# Mutating a minibinder against ribosome-binding factor A

The surface this minibinder covered on ribosome-binding factor A, from Lentisphaerota, combined β-strands, neighbouring loops and a helix near the C-terminus. It offered hydrophobic side chains to pack against, bordered by polar and charged groups.

Target sequence: MKESLRMTRINELLQHEIATILEKIIDRESGCLVSVTEVNTTPDLRCAKVYISIFGSAESKKKYMKAVEKNRIYIQSLIASVIKIKYTPVLDFELDRRLEAGDKVLSIINDLDNDNPSNE

Starting binder, 70 residues: PPYSEEDIQDMARIIQESQGISEEEARRMLRRIKHPELIEEYAEMARLGMRRLARQFVEQLGRALAKAAQ

This is the structural model for those sequences.
Amino acid sequence: MKESLRMTRINELLQHEIATILEKIIDRESGCLVSVTEVNTTPDLRCAKVYISIFGSAESKKKYMKAVEKNRIYIQSLIASVIKIKYTPVLDFELDRRLEAGDKVLSIINDLDNDNPSNE
Amino acid sequence: PPYSEEDIQDMARIIQESQGISEEEARRMLRRIKHPELIEEYAEMARLGMRRLARQFVEQLGRALAKAAQ
Repeated sequence: MKESLRMTRINELLQHEIATILEKIIDRESGCLVSVTEVNTTPDLRCAKVYISIFGSAESKKKYMKAVEKNRIYIQSLIASVIKIKYTPVLDFELDRRLEAGDKVLSIINDLDNDNPSNE
Repeated sequence: PPYSEEDIQDMARIIQESQGISEEEARRMLRRIKHPELIEEYAEMARLGMRRLARQFVEQLGRALAKAAQ
């Protein structure tokens, strides 16, 4: 009972801190939207799955995820210095695929000026 | 239902905060939008609890709408 509430708080804290760290250390391509959307930490605090949503091209997503993975050990060290929990979990980064239409709608936003062409 | 009046209200508030357009004007822009899938995507992010991403998305939309209105 109190354990599930504790895990919810840990996941929310990690989501916030990881998002802050990534914003500082990972370059994102102009026009991409990136967010840490979910963190699921094991009850023993040894592993955490980190979901990242990216609106952008497939190439941009690959580059971002590769950069995140390259920095995994460094990100873990920064978490250990900020969060006082029994273990610093090993981070498993995954792309959040729940928003399939995100790339399309971002493209629409970029084309809003084109929806009002000056002439035909 | 893909989105509600509350979704439009929330988006308008974000646009007001980021672009300085009045909330009423932002709602008007959103209701006139040719692509309702933009509002539907916000609603989906809100349902999933993706507040940070949803806000970034609306801020980018608001910038585009403000530019087009100039």

Every structure and binding outcome here came from computation, with nothing measured by experiment. Each round applied mutations to the running best, the top binder up to that point.

## Round 1: E41Q

The E41Q variant's predicted engagement with the target faded. In binder helix 3, E41 had rested against target A101 and V105; glutamine kept V105 but exchanged A101 for F55. The two side chains are similar in size, so the lost charge or altered packing may have mattered. The starting design stayed.

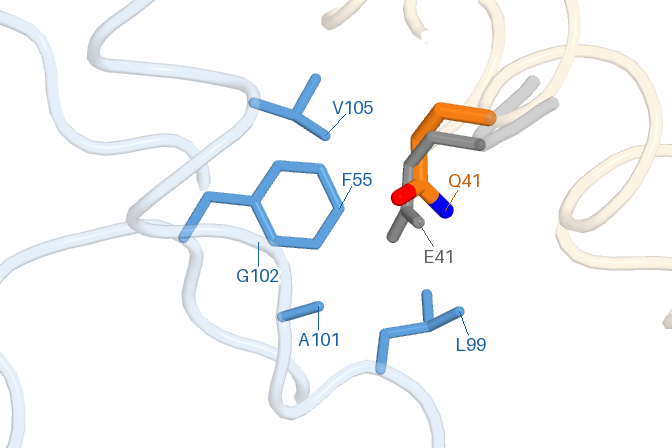
E41Q beside target F55, A101 and V105, with the old side chain gray, the new one orange and target residues blue. Only one of the repeated predictions is pictured each time, with dashes for its possible hydrogen bonds; the description keeps to bonds found in a majority of the models.

## Round 2: Q60F

Predicted affinity for the Q60F variant went down. In binder helix 4, Q60 had only grazed the target, whereas phenylalanine lay against target L106 and I109. That pairing looked chemically suitable, but binder E41 lost target A101, possibly offsetting it. The mutation was dropped.

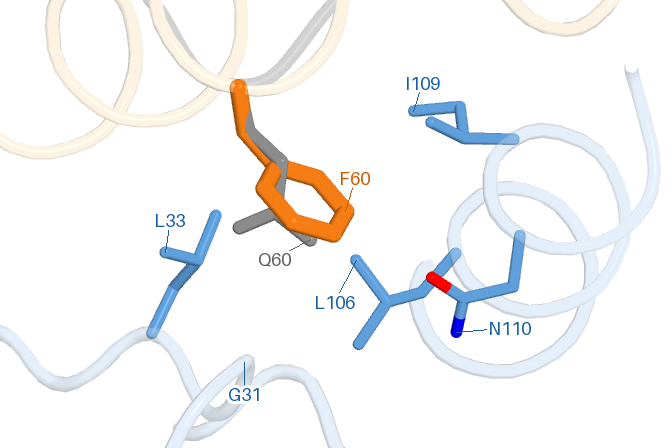
Q60F with target G31, L33, L106, I109 and N110.

## Round 3: H35K, L65M and K67R

Against the target, this form performed far worse than the running best in the model. Binder loop residue 35 lost its hydrogen bond to target D115, and M65 loosened its hold on target L112. Binder R67 gained a salt bridge to target D113, evidently too little compensation. No single mutation could be blamed, and none was kept.

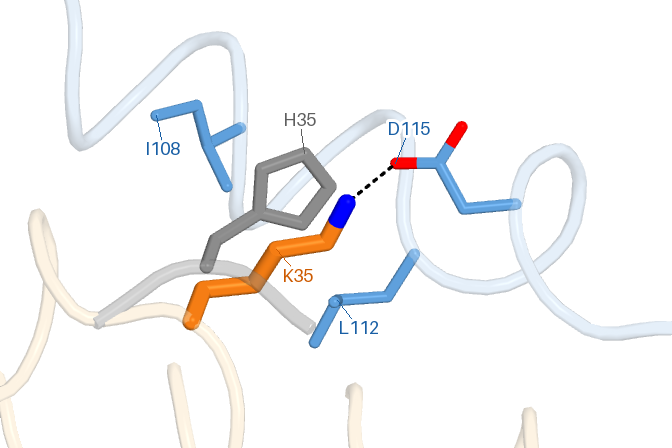
H35K with target I108, L112 and D115.

## Round 4: L38Y

According to the prediction, the L38Y variant bound far worse than the running best. In binder helix 3, L38 had nestled against target V105, I108 and I109. The variant could not be placed reliably and was discarded; tyrosine was perhaps too bulky or polar for that patch.

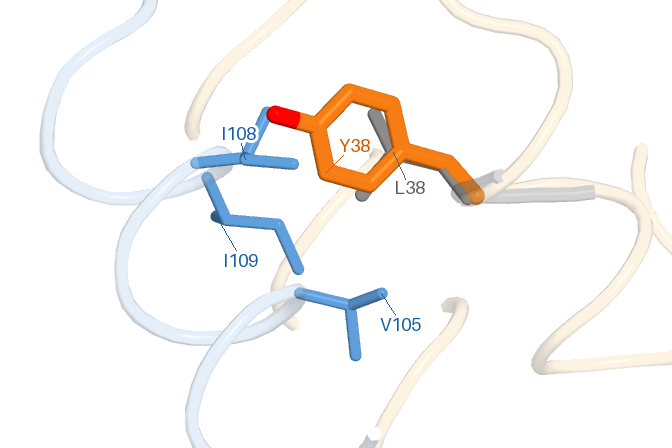
L38Y laid onto the earlier design's pose, beside target V105, I108 and I109.

## Round 5: F57I

Adding F57I was expected to make binding much weaker. From binder helix 4, F57 had bridged target strand residues L33 and F55 and helix residues V105 and I109. No trustworthy complex emerged with isoleucine, whose shorter, branched side chain may not have spanned the gap. Phenylalanine stayed.

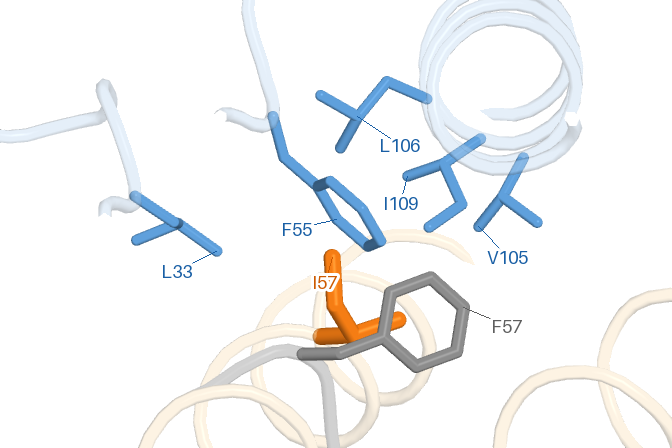
F57I among target L33, F55, V105 and I109.

## Round 6: I14V, R52Q and K67R

This variant's modelled engagement with the target intensified. In binder helix 4, position 52 switched its hydrogen bond from target H16 to S35, while the positive R67 packed against target D113 and formed a salt bridge. Position 14, in binder helix 1, made no lasting target contact before or after. Their separate contributions were unresolved, and all three entered the running best.

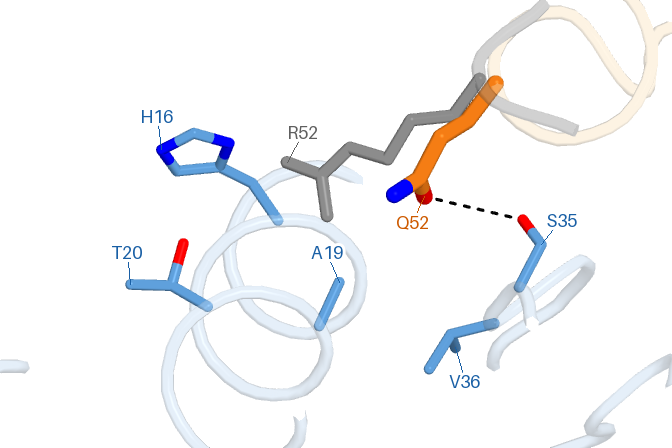
R52Q with target H16, S35 and V36.

## Round 7: E41Q

Predicted affinity fell with E41Q on the updated binder. Glutamine again traded target A101 for F55. Elsewhere, binder E37, E44 and Q60 lost contacts with target V105, L99 and G31, respectively, suggesting that a conservative mutation had unsettled the wider interface. Glutamate was retained.

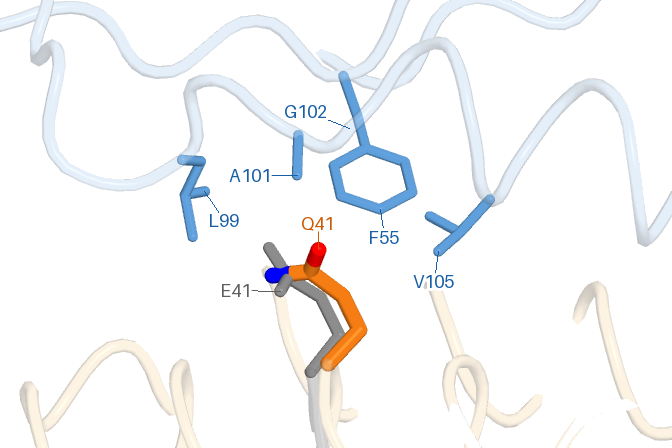
E41Q near target F55, L99, A101 and V105.

## Round 8: L48I, L53M and Q60L

This form was computed to perform worse than the running best. The flexible binder M53 spread beyond leucine's target partners, S35 and F55, to residues including L33 and L99, while binder position 48 remained peripheral. Binder L60 reached target I109 but could not keep glutamine's hydrogen bond to the target G31 backbone. Broader packing thus did not guarantee improvement, and the set was dropped.

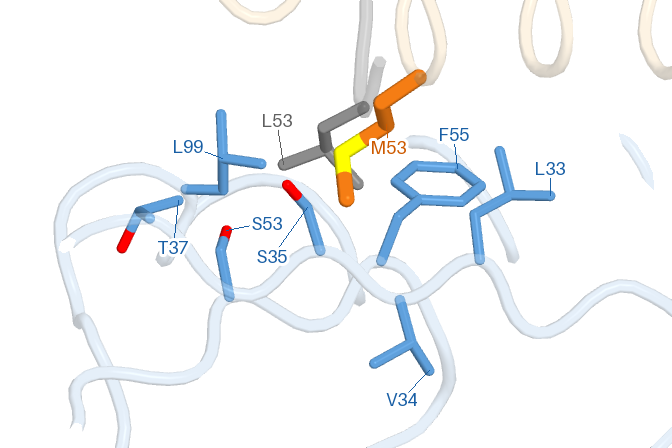
L53M with target L33, V34, S35, S53, F55 and L99.

## Round 9: F57Y

The prediction had the F57Y variant binding better than the running best. Tyrosine kept an aromatic ring against target F55 and V105 but let go of L33 and I109. Meanwhile, binder E37 gained a salt bridge to target K104, and binder E41 moved from target A101 to F55. The benefit may have been indirect, since the ring's own contacts did not explain it. Y57 was carried forward.

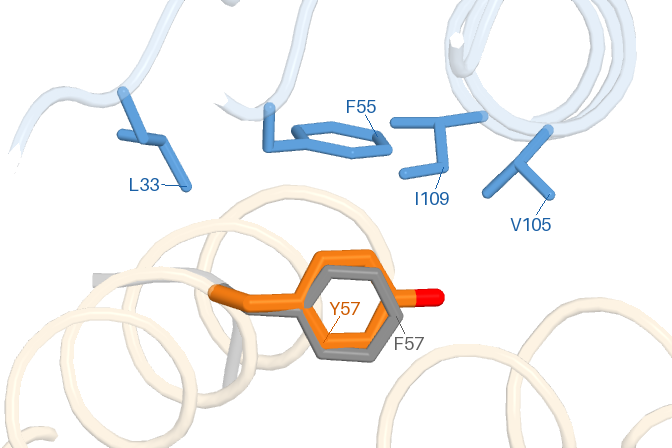
F57Y among target L33, F55, V105 and I109.

## Round 10: Q52I

Introducing Q52I was expected to weaken binding greatly. Binder Q52 had hydrogen-bonded to target S35, which the nonpolar isoleucine merely brushed. Binder M50 and L53 also lost packing against the target strands, suggesting that the bond helped seat this region. Glutamine stayed.

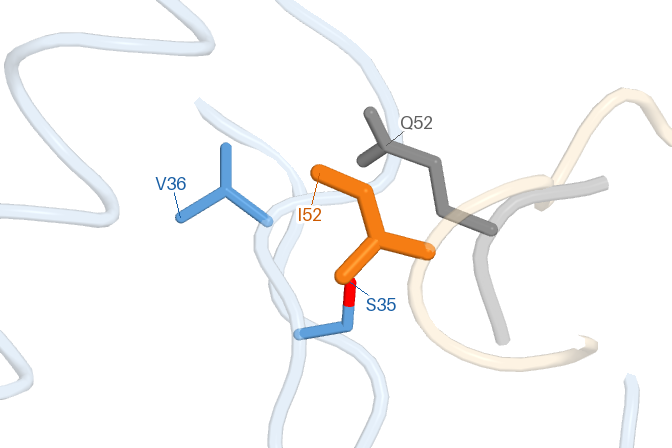
Q52I beside target S35 and V36.

## Round 11: E41Q

The E41Q variant's predicted engagement remained about steady. Glutamate and glutamine both lay against target F55 and V105. This time there was no contact with target A101 to surrender, which may explain why the earlier penalty disappeared. The running best was unchanged.

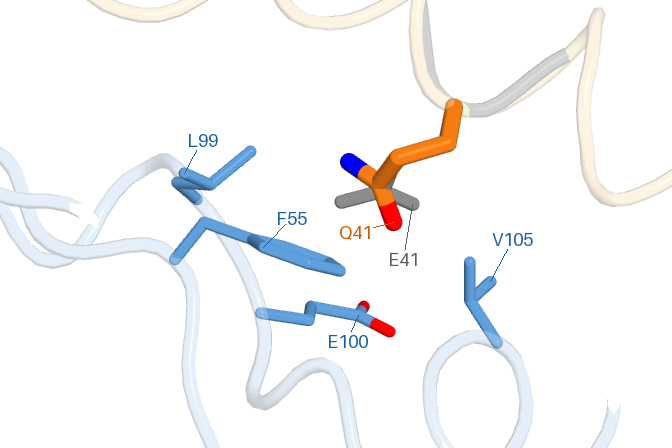
E41Q with target F55, L99, E100 and V105.

## Round 12: M50L, L65Q and A68K

Computed affinity for this variant dropped sharply. Binder loop residue M50 had touched target S53, D96 and L99. In binder helix 4, A68 had sat against target L112, which binder L65 skimmed. Longer polar side chains may have suited that leucine poorly, but without a dependable pose the cause stayed uncertain. All three were discarded.

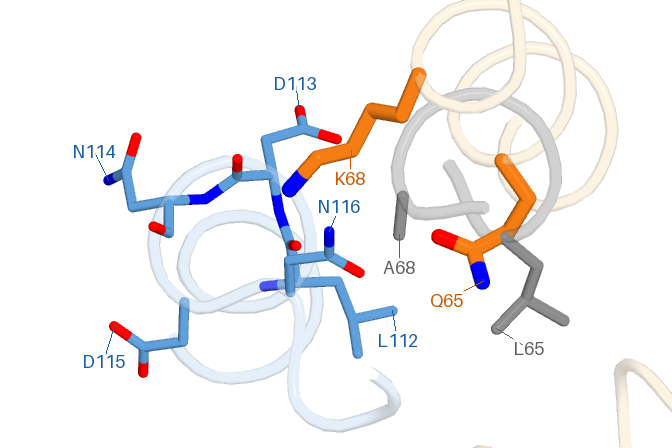
A68K and L65Q laid onto the earlier design's pose, near target L112, D113 and N116.

## Round 13: L48W

In the model, the L48W form performed far worse than the running best. In binder helix 3, L48 had leaned on target R98 and L99, its backbone hydrogen-bonding to R98. The variant had no convincing placement, possibly because tryptophan crowded this target loop. Leucine was kept.

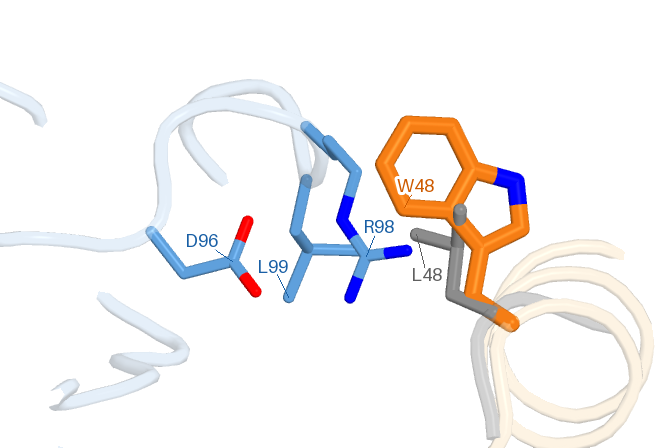
L48W laid onto the earlier design's pose, beside target D96, R98 and L99.

## Round 14: A68V

According to the prediction, A68V bound far worse than the running best. Valine still met target L112, but the position's backbone hydrogen bond to target N116 vanished, as did that from binder L48 to target R98. Valine is bulkier and less suited to helices than alanine, so it may have nudged the binder's backbone. Alanine stayed.

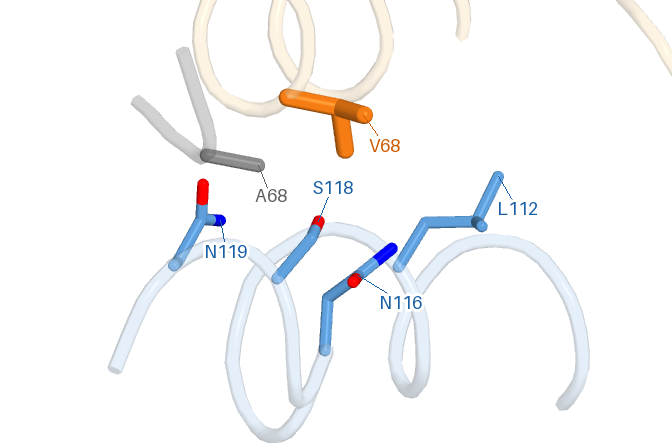
A68V with target L112, N116, S118 and N119.

## Round 15: Q60F

Adding Q60F was now expected to make binding tighter. Phenylalanine gave up the hydrogen bond to target G31 but covered G31, L33, F55, L106 and I109, linking the target's strands and helix. Binder L53 and L61 also gained target I54 and I109, respectively. In round 2 the ring had packed only against the helix, so the intervening mutations probably enabled this fuller fit. F60 was kept.

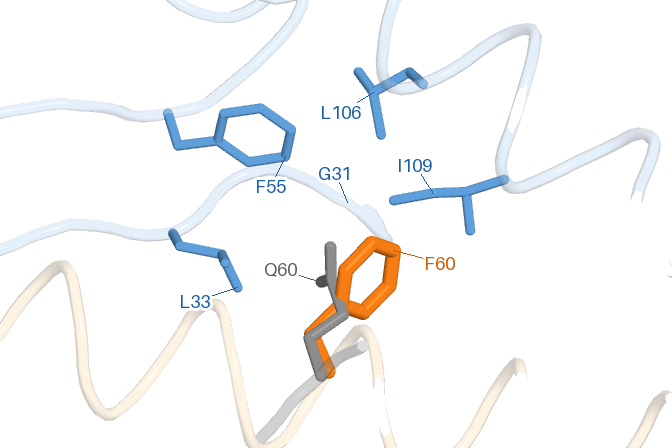
Q60F among target G31, L33, F55, L106 and I109.

## Round 16: E41F, M45V and L65Y

This variant's predicted engagement faded markedly. The binder shifted: its F41 left target F55 and V105 for A101 and G102, and its shorter V45 lost target F55 and scarcely reached L99. Binder Y65 added target I109 and E120, but binder L38 lost target I108 and I109. The combined size changes probably disrupted the fit, and none was retained.

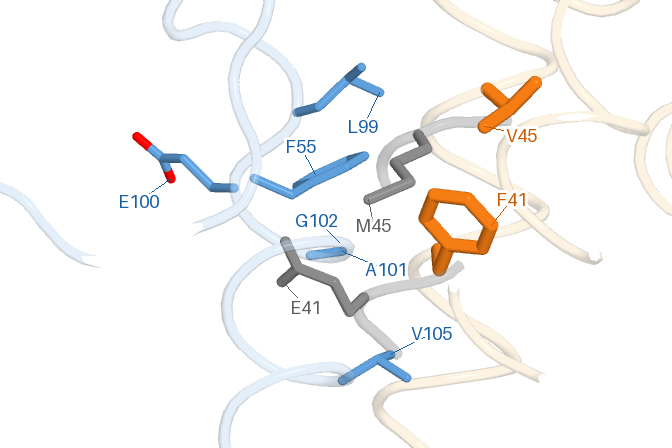
E41F and M45V with target F55, L99, A101, G102 and V105.

## The design with I14V, R52Q, F57Y, Q60F and K67R

The overall best came from round 15. Its interface was modelled confidently, and its predicted binding was far better than the starting binder's.

Final sequence: PPYSEEDIQDMARVIQESQGISEEEARRMLRRIKHPELIEEYAEMARLGMRQLARQYVEFLGRALARAAQ

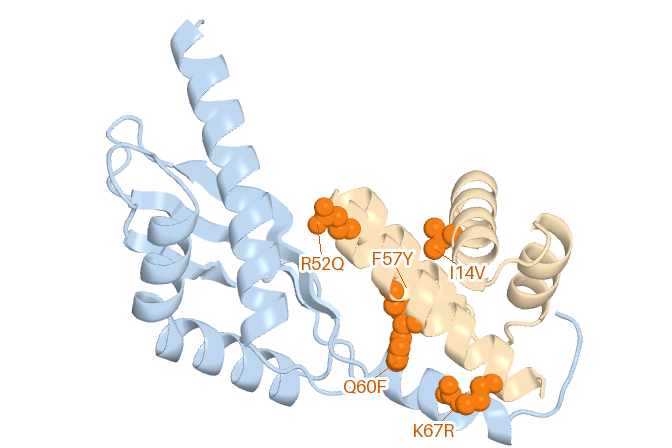
The whole final complex, with the target pale blue, the binder pale orange and side chains that differ from the start as orange spheres.

## What this target wanted from a binder

The predictions favored a hydrophobic core spanning the target's strands and helix. Binder L53 covered the strands, aromatic Y57 and F60 bridged to the helix, and L38, L61, L65 and a small A68 lined that helix. Binder M45, L48 and M50 gathered around target L99. Polar side chains suited the border, where binder Q52 and Q56 hydrogen-bonded to target S35 and the V34 backbone.

The predictions disfavored bulky aromatics at binder positions 38 and 48, and β-branched replacements at 52, 57 and 68, while glutamine at 41 never helped. They favored phenylalanine at 60 only after other positions had changed, so a rejected mutation could merit another try on a later running best.